The starting design is an antibody Fv directed at a bacterial S-adenosylhomocysteine hydrolase.

Target sequence: MKNSKTLTTRVTERIARKRAKVLIREDFTDLGGYDQVGRILQALVRDGKLIKIGYGLYAKTRISTLNGSTVPAAPLPTLAKEALKRLGVSITPTRAEIDYQQGRSTQVPTGRLIGIQKRFNRKISFKEATINYELNTRQVPY

Starting design: VH: EVQLVESGGGLVQPGGSLRLSCAASGFTFDAYETHWVRQAPGKGLEWVAVIDYVIGKAAYADSVKGRFTISADTSKNTAYLQMNSLRAEDTAVYYCARENSDGGPRLDYWGQGTLVTVSS VL: DIQMTQSPSSLSASVGDRVTITCRASQDISNYLAWYQQKPGKAPKLLIYSASSLQSGVPSRFSGSGSGTDFTLTISSLQPEDFATYYCQQSKNLPWTFGQGTKVEIK

Co-folded model of the target and the binder:
Amino acid sequence: MKNSKTLTTRVTERIARKRAKVLIREDFTDLGGYDQVGRILQALVRDGKLIKIGYGLYAKTRISTLNGSTVPAAPLPTLAKEALKRLGVSITPTRAEIDYQQGRSTQVPTGRLIGIQKRFNRKISFKEATINYELNTRQVPY
Amino acid sequence: EVQLVESGGGLVQPGGSLRLSCAASGFTFDAYETHWVRQAPGKGLEWVAVIDYVIGKAAYADSVKGRFTISADTSKNTAYLQMNSLRAEDTAVYYCARENSDGGPRLDYWGQGTLVTVSS
Amino acid sequence: DIQMTQSPSSLSASVGDRVTITCRASQDISNYLAWYQQKPGKAPKLLIYSASSLQSGVPSRFSGSGSGTDFTLTISSLQPEDFATYYCQQSKNLPWTFGQGTKVEIK
Repeated sequence: MKNSKTLTTRVTERIARKRAKVLIREDFTDLGGYDQVGRILQALVRDGKLIKIGYGLYAKTRISTLNGSTVPAAPLPTLAKEALKRLGVSITPTRAEIDYQQGRSTQVPTGRLIGIQKRFNRKISFKEATINYELNTRQVPY
Repeated sequence: EVQLVESGGGLVQPGGSLRLSCAASGFTFDAYETHWVRQAPGKGLEWVAVIDYVIGKAAYADSVKGRFTISADTSKNTAYLQMNSLRAEDTAVYYCARENSDGGPRLDYWGQGTLVTVSS
Repeated sequence: DIQMTQSPSSLSASVGDRVTITCRASQDISNYLAWYQQKPGKAPKLLIYSASSLQSGVPSRFSGSGSGTDFTLTISSLQPEDFATYYCQQSKNLPWTFGQGTKVEIK
């Protein structure tokens, strides 16, 4: 009979040690099989420890002061930008962001439109909020 | 170093408007909820408003509901308090404060405050 | 709304004294209670959160206790820099509410 940490324990400890508010499937490839890790992550979503925001993308959670509900630990645009960078997708300013920054518009951008240099189509969402992409091959990445 | 700096206070007539700003630095602004708390001269602390950037919603004290609007521009790390239909009883120092909820909700950093005086 | 009642409203104490301030909530707030210190002309400073957790950088002479409706802030040996006004604050429900304050004065 061997005493070893379960895969669930190793996954949970990995999550607790990461400073990032978003987790990607690639964060766990050294710990166990893809399907086994996937089932553990889904169990954590069921338990309210994580929120799935897209395919292979999970957010850490917190409790909202406003209504007591479980919400992602950071805004969806913030999580999406972190996830995109970790997936190798270069992020650029949008036209709306450039216009606002340069004083040509007074309308504050929401951040749910993210400028990208290469096509990327993975859906990132939470409840009614969805991230959309603007392909900006002429913009310098952030 | 976590910093919050309020600005925009001043003298205003009853019925007038002001917009306060809360400029944040030294932390990830949109990962924390922002509150406004006020203190009338010689009086205690009164909670005014909160904005939660994740759910994109705000809440207000009954004394200011319908007259004040909290908002933010997260690209500038700045929160705002738009104050309309000001009354003499709104005279106070206005603080912005950061909510930390890790290990329990509390206001762990406060700005220095900005004075709003409402008088004729 | 949850009402917070502090006592005493003020007290006089000497350096080295043990000081106790109490705070009562009008309904059960579990441990969702914070304590703040405020000096004249300055912003409040967080001392204690979750009833008994000491904020980073706060001296260990400050401690908090209680749960439910009755809470206590204790300063074990009062120092010259501790003469200030102290506020409790519940964070269980909006609107967040503060006690009326306790002014600690030099005797």

Numbering runs sequentially along each chain, without an antibody scheme. Heavy E33 and D52 form salt bridges with target R62, while heavy D52 hydrogen-bonds to target S64, and heavy E33 and E99 to target T65. Heavy V50 and I55 and light L94 and W96 gather around the target's T65–L66 loop. Heavy D30 and V54 meet target P75, and heavy D73, in the framework, reaches target Y100.

All structures and outcomes here express a computational model's view of the interface, and none is a laboratory measurement. Each step makes replacements in the parent sequence, the best design so far, and is judged against it.

The first step makes heavy D52K, Y53W and V54I with light L94N. Heavy D52 engages target R62, S64 and L66, heavy Y53 grazes target P75, heavy V54 fits against target R62, V71, A74 and P75, and light L94 covers target T65 and L66. The computed result is weaker binding. No reliable pose emerges, but lysine plausibly repels target R62, although any of the four replacements may contribute.

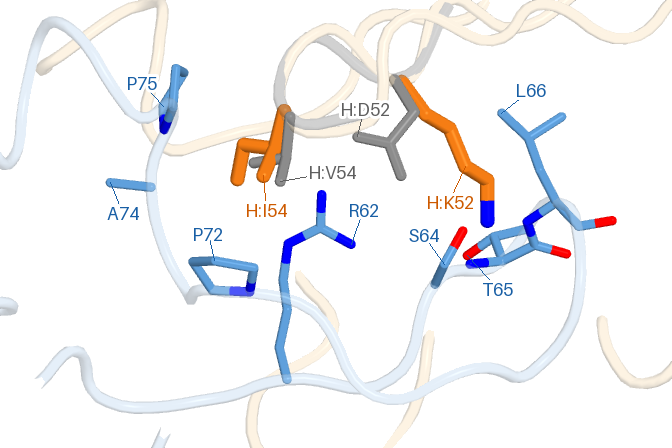
Heavy V54I and D52K laid onto the parent's pose near target R62, S64 and P75, with old side chains gray, new ones orange and target residues blue. Throughout, dashed lines are the polar contacts of just the one model drawn; the text follows the consensus of the predictions, so the two can differ.

Next, heavy E33L and E99F replace the two glutamates that hydrogen-bond to target T65, the first of which also pairs with target R62. If tested, this variant should come out behind the parent sequence. Its placement is uncertain, but hydrophobic side chains cannot supply those polar bonds, which is a likely cost.

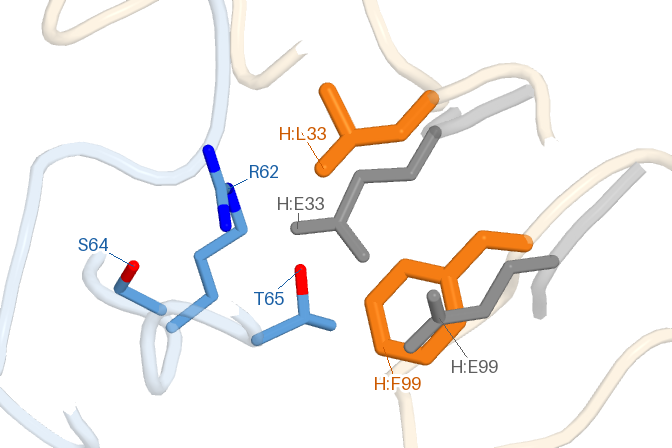
Heavy E33L and E99F beside target R62, S64 and T65.

Heavy K57M changes a residue that only brushes target L66, and light L94S changes one resting on target T65 and L66. The predicted verdict is that binding worsens. The new contacts are unresolved, though serine may be too small and polar to cover the loop as leucine does.

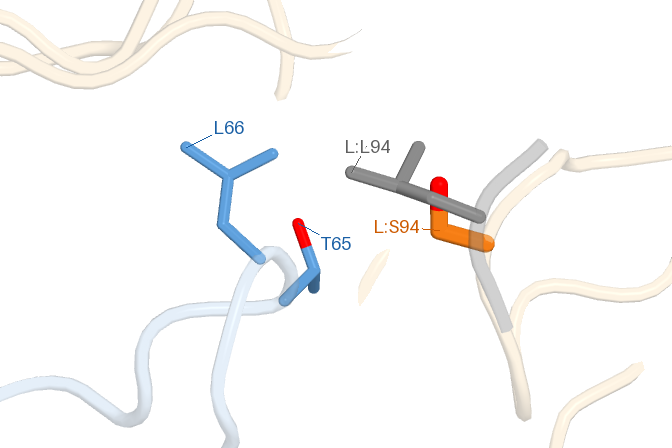
Light L94S beside target T65 and L66.

Heavy D30W comes with heavy Y53L. The aspartate lies against target P75 and hydrogen-bonds to target T78 in a helix, while the tyrosine skims that same proline. Carrying both, the modelled complex appears less stable than the parent's. With no settled pose, losing the aspartate's hydrogen bond is only a possible explanation.

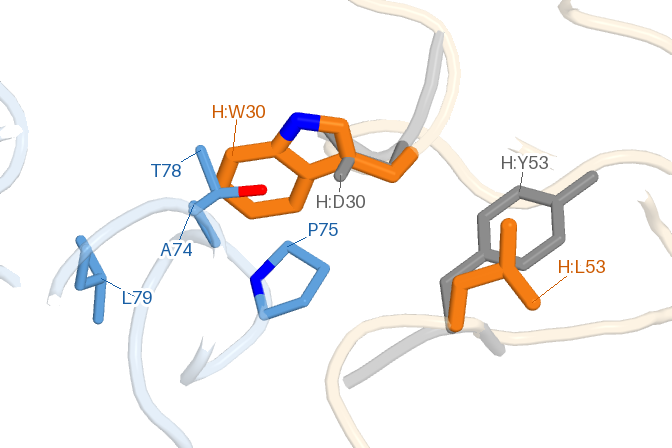
Heavy D30W and Y53L laid onto the parent's pose near target P75 and T78.

Heavy A31W enlarges a CDR-H1 residue just reaching target A73, and heavy D102E lengthens a CDR-H3 residue with no lasting target contact. Tighter binding is computed for the pair. Heavy W31 now lies against target K21 and A74, while heavy E102 still has no steady partner. The broad indole ring may help by burying more surface, but the two replacements are not tried separately. Both enter the parent sequence.

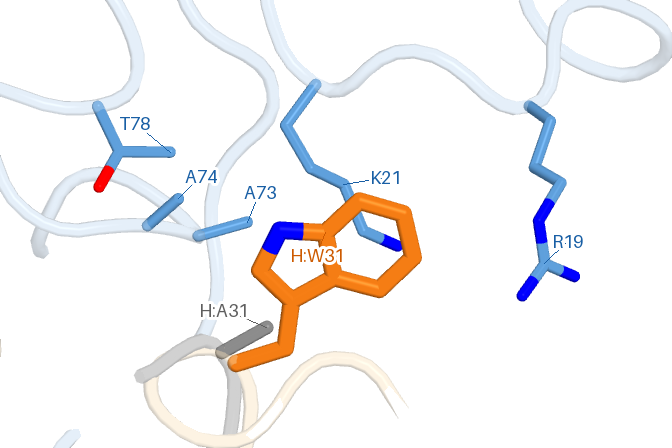
Heavy A31W beside target K21, A73 and A74.

The following step combines heavy A58I, at the fringe of target L66, with heavy E99S, at a hydrogen-bond partner of target T65. In a test, it should fall far behind the parent sequence. The model cannot place it reliably; serine can hydrogen-bond, but may be too short to span the gap that glutamate bridges.

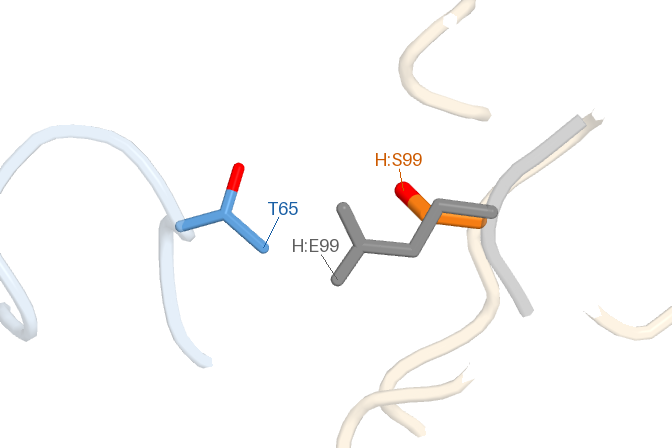
Heavy E99S beside target T65.

Heavy A59T alters another marginal neighbor of target L66, while light L94V shortens the leucine on target T65 and L66. The verdict on predicted binding is much worse, with no dependable pose. Valine keeps the hydrophobic character, so leucine's reach and shape may matter, unless the new threonine is responsible.

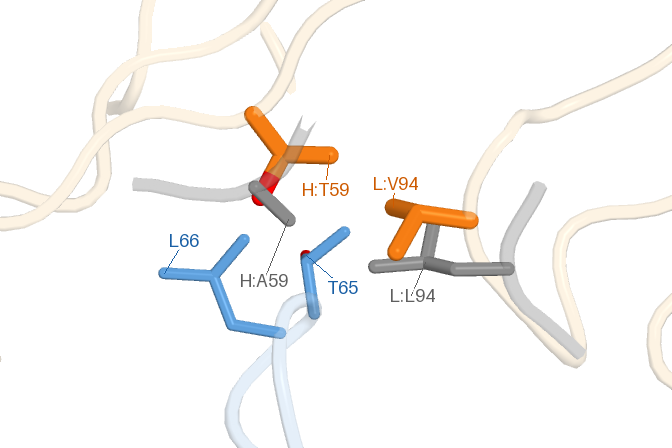
Light L94V and heavy A59T beside target T65 and L66.

Heavy V54F and E99H follow. In the current parent, the valine nestles among target R62, V71, P72, A74 and P75, and the glutamate bonds to target T65. With these replacements, the predicted complex appears far less stable. Its geometry is unclear, but phenylalanine could crowd a site suited to valine, and histidine may not reproduce the carboxylate's bond.

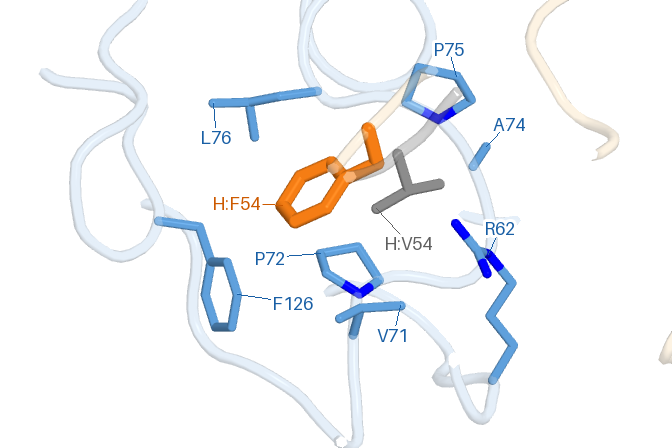
Heavy V54F among target R62, V71, P72, A74 and P75.

Heavy D52G removes the side chain that engages target R62, S64 and L66, and heavy I55E replaces an isoleucine leaning on target L66. Binding is computed to be much weaker. No trustworthy contacts can be read, though giving up a salt bridge while setting a charge beside leucine would plausibly be costly.

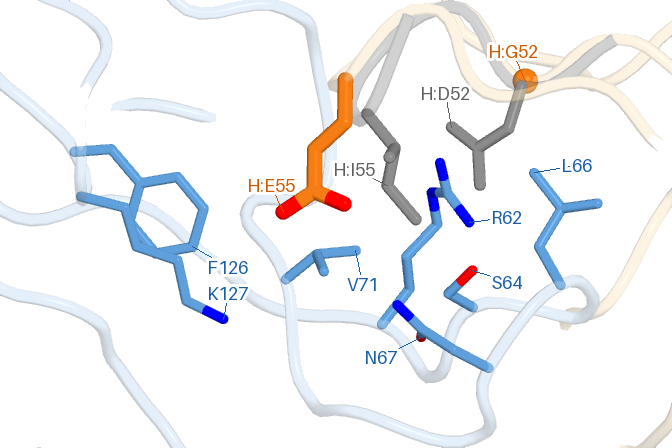
Heavy I55E and D52G laid onto the parent's pose near target R62, S64 and L66.

Heavy D30W returns, now with heavy E33T. The aspartate contacts target P75 and T78, and the glutamate pairs with target R62. If tested, the variant should trail the parent sequence by a wide margin. It has no clear pose, and the loss of two carboxylates with polar partners is a reasonable suspect.

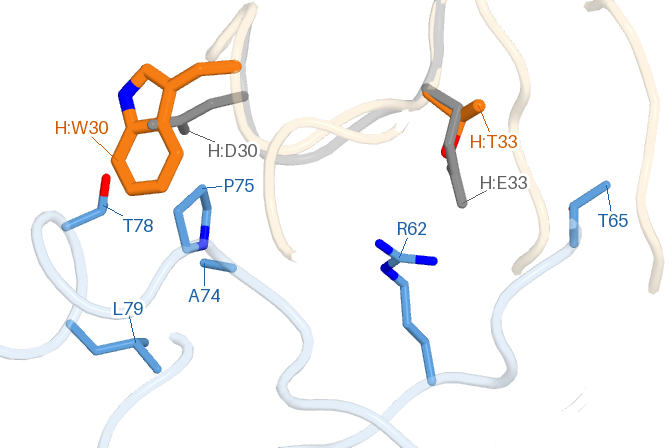
Heavy D30W and E33T laid onto the parent's pose near target R62, P75 and T78.

Another step joins heavy D30Y, W31I and Y53I with light W96H. Heavy D30 meets target P75 and T78, heavy W31 covers target K21 and A74, heavy Y53 grazes target P75, and light W96 rests on target T65. Predicted binding worsens greatly. The arrangement is undetermined; shrinking both tryptophans may cost packing, and the bond to target T78 may also go.

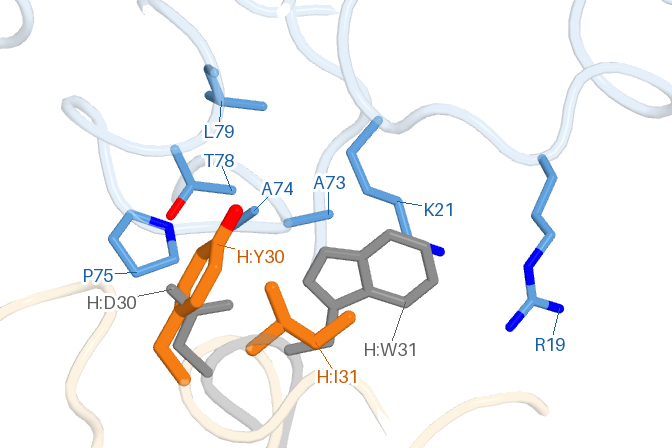
Heavy D30Y and W31I laid onto the parent's pose near target K21, A74, P75 and T78.

Heavy D52E, Y53R, V54E and A59I all fall in CDR-H2. The aspartate bonds to target R62 and S64, the valine sits against the target's V71–P75 stretch, and the tyrosine and alanine lightly touch target P75 and L66, respectively. Carrying all four, the modelled complex looks far less stable than the parent's. No pose is assured, but a charge on that largely nonpolar stretch is one likely liability.

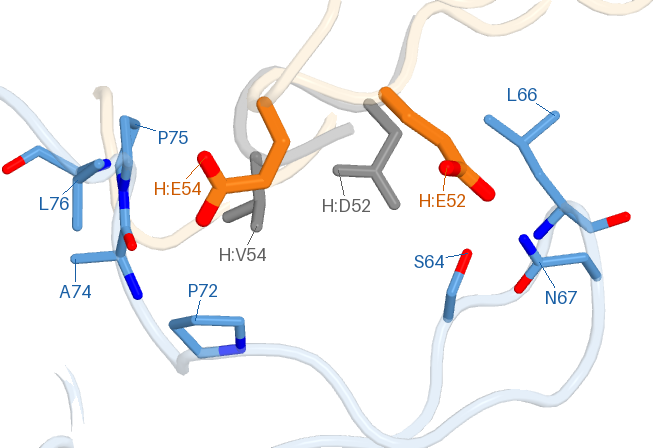
Heavy V54E and D52E laid onto the parent's pose near target S64, L66, A74 and P75.

Heavy D30G strips away the side chain at target P75 and T78, while light L94Y puts a ring where leucine meets target T65 and L66. The computation gives much weaker binding and leaves the contacts uncertain. Glycine may loosen CDR-H1 and forfeit a hydrogen bond, and tyrosine may fit the leucine's space poorly.

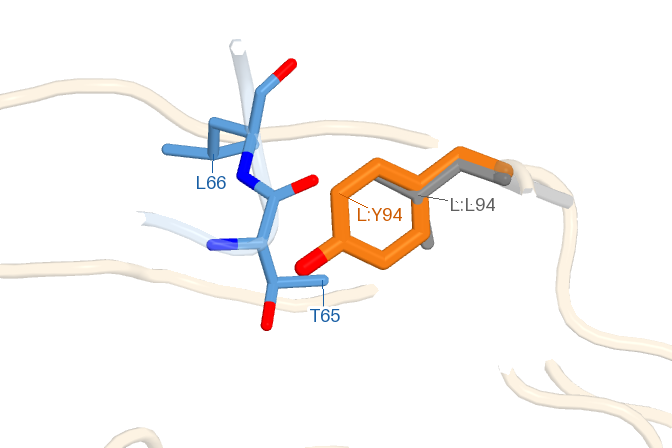
Light L94Y laid onto the parent's pose near target T65 and L66.

Heavy E33D shortens an acid paired with target R62, and light N93S changes a CDR-L3 residue with no regular target contact. If tested, this pair should come out far ahead of the parent sequence. Heavy D33 keeps the salt bridge, light S93 remains unengaged, and heavy I55 loses its packing against target L66. A shorter acid might hold the arginine with less flexibility, but the contacts do not explain so large a gain. Both replacements are carried forward.

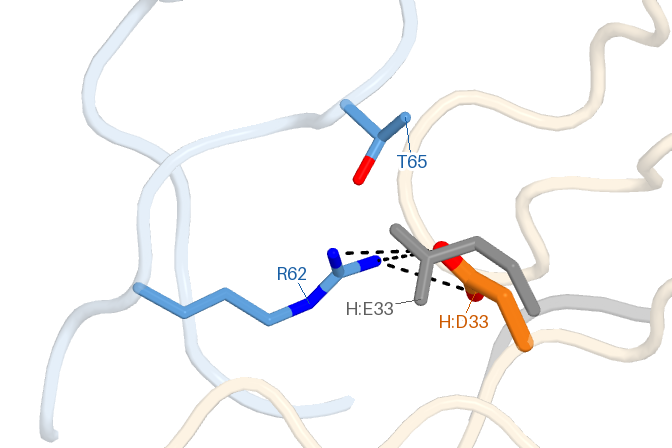
Heavy E33D beside target R62 and T65.

Heavy W31A, G56K, A58S and S101T come next. The tryptophan by now rests only on target K21, heavy A58 brushes target L66, and heavy G56 and S101 have no steady partners. The predicted verdict is improved binding, and all four join the parent sequence.

The new side chains make little direct contact: heavy A31 skims target K21, A73 and A74, heavy S58 target L66, and heavy T101 target R62 and I63. Heavy K56 even approaches the like-charged target R112. Elsewhere, heavy V54 loses its packing with target R62, but heavy V50 and I55 regain target L66 and heavy E102 forms a salt bridge with target K60. A small shift across the interface may therefore outweigh the lost tryptophan, though no single replacement can be credited.

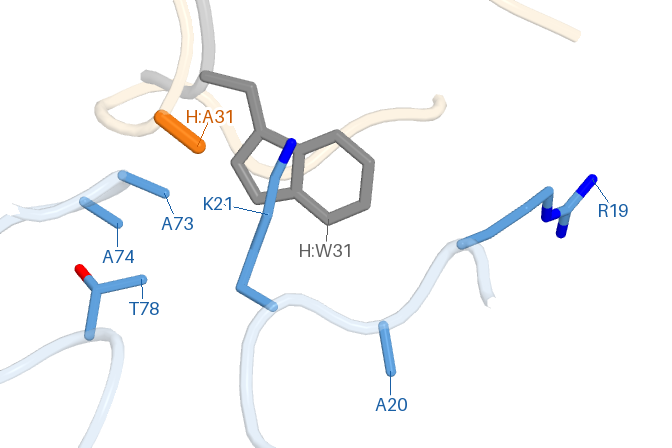
Heavy W31A beside target K21, A73 and A74.

Heavy D52L, K57I and E99L are then combined with light W96S. Heavy D52 engages target R62, S64 and L66, heavy K57 just reaches target L66, and heavy E99 and light W96 both contact target T65. With this set, the computed complex appears far less stable. It cannot be placed with confidence, perhaps because the target's R62–T65 segment loses several partners at once.

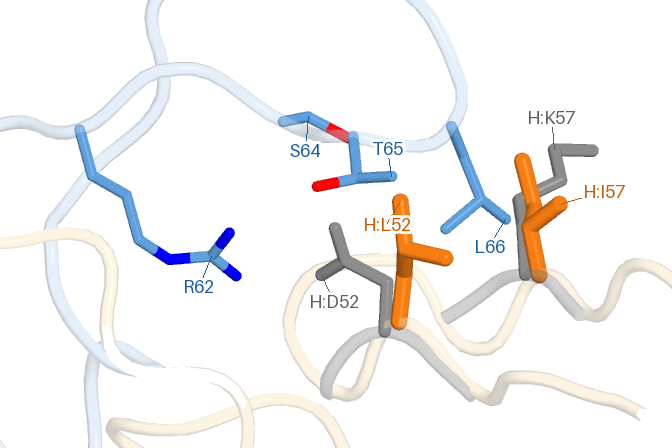
Heavy D52L and K57I laid onto the parent's pose near target R62, S64, T65 and L66.

Heavy D30M, Y32F, D52E and V54M span two loops. Heavy D30 contacts target P75 and T78, heavy Y32 grazes target K21, heavy D52 bonds to target R62 and S64, and heavy V54 lies against target V71, A74 and P75. Much weaker binding is computed, without a reliable pose. Glutamate preserves the charge at heavy 52, so length may matter there, but the other replacements could equally be responsible.

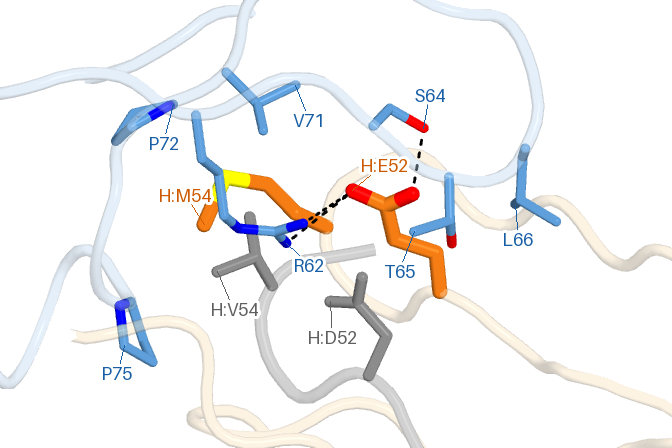
Heavy V54M and D52E beside target R62, S64, V71 and P75.

The best design overall carries heavy E33D, G56K, A58S, S101T and D102E with light N93S, while heavy 31 is back to alanine. Its interface is confidently modelled, and it is predicted to bind far better than the start.

Final design: VH: EVQLVESGGGLVQPGGSLRLSCAASGFTFDAYDTHWVRQAPGKGLEWVAVIDYVIKKSAYADSVKGRFTISADTSKNTAYLQMNSLRAEDTAVYYCARENTEGGPRLDYWGQGTLVTVSS VL: DIQMTQSPSSLSASVGDRVTITCRASQDISNYLAWYQQKPGKAPKLLIYSASSLQSGVPSRFSGSGSGTDFTLTISSLQPEDFATYYCQQSKSLPWTFGQGTKVEIK

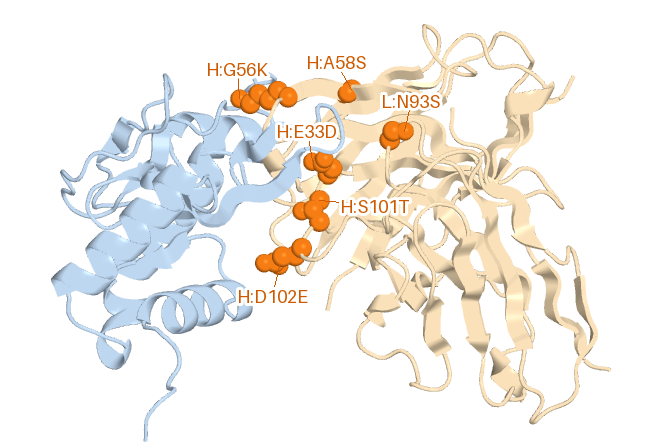
The whole final complex, with the target pale blue, the binder pale orange and side chains that differ from the start as orange spheres.

Against this target, the predictions favor acids in precise positions, surrounded by closely fitting hydrophobic side chains. Aspartates at heavy 33 and 52 pair with target R62, and the latter also bonds to target S64. Heavy D30 serves target T78, framework heavy D73 serves target Y100, and the longer heavy E99 and E102 reach target T65 and K60, respectively. Heavy V50 and I55 and light L94 and W96 enclose the target's T65–L66 loop, while the compact heavy V54 suits target V71, A74 and P75.

The predictions leave room for change at the periphery, including heavy 31, where both alanine and tryptophan appear in favored designs. They disfavor variants that remove the acids at heavy 30, 33, 52 or 99, lengthen heavy D52, enlarge or charge heavy V54, or replace light L94 or W96. Because those replacements always come with others, each is a caution inferred from combinations. The favored course is to preserve the acidic core and its snug hydrophobic neighbors, and explore around them.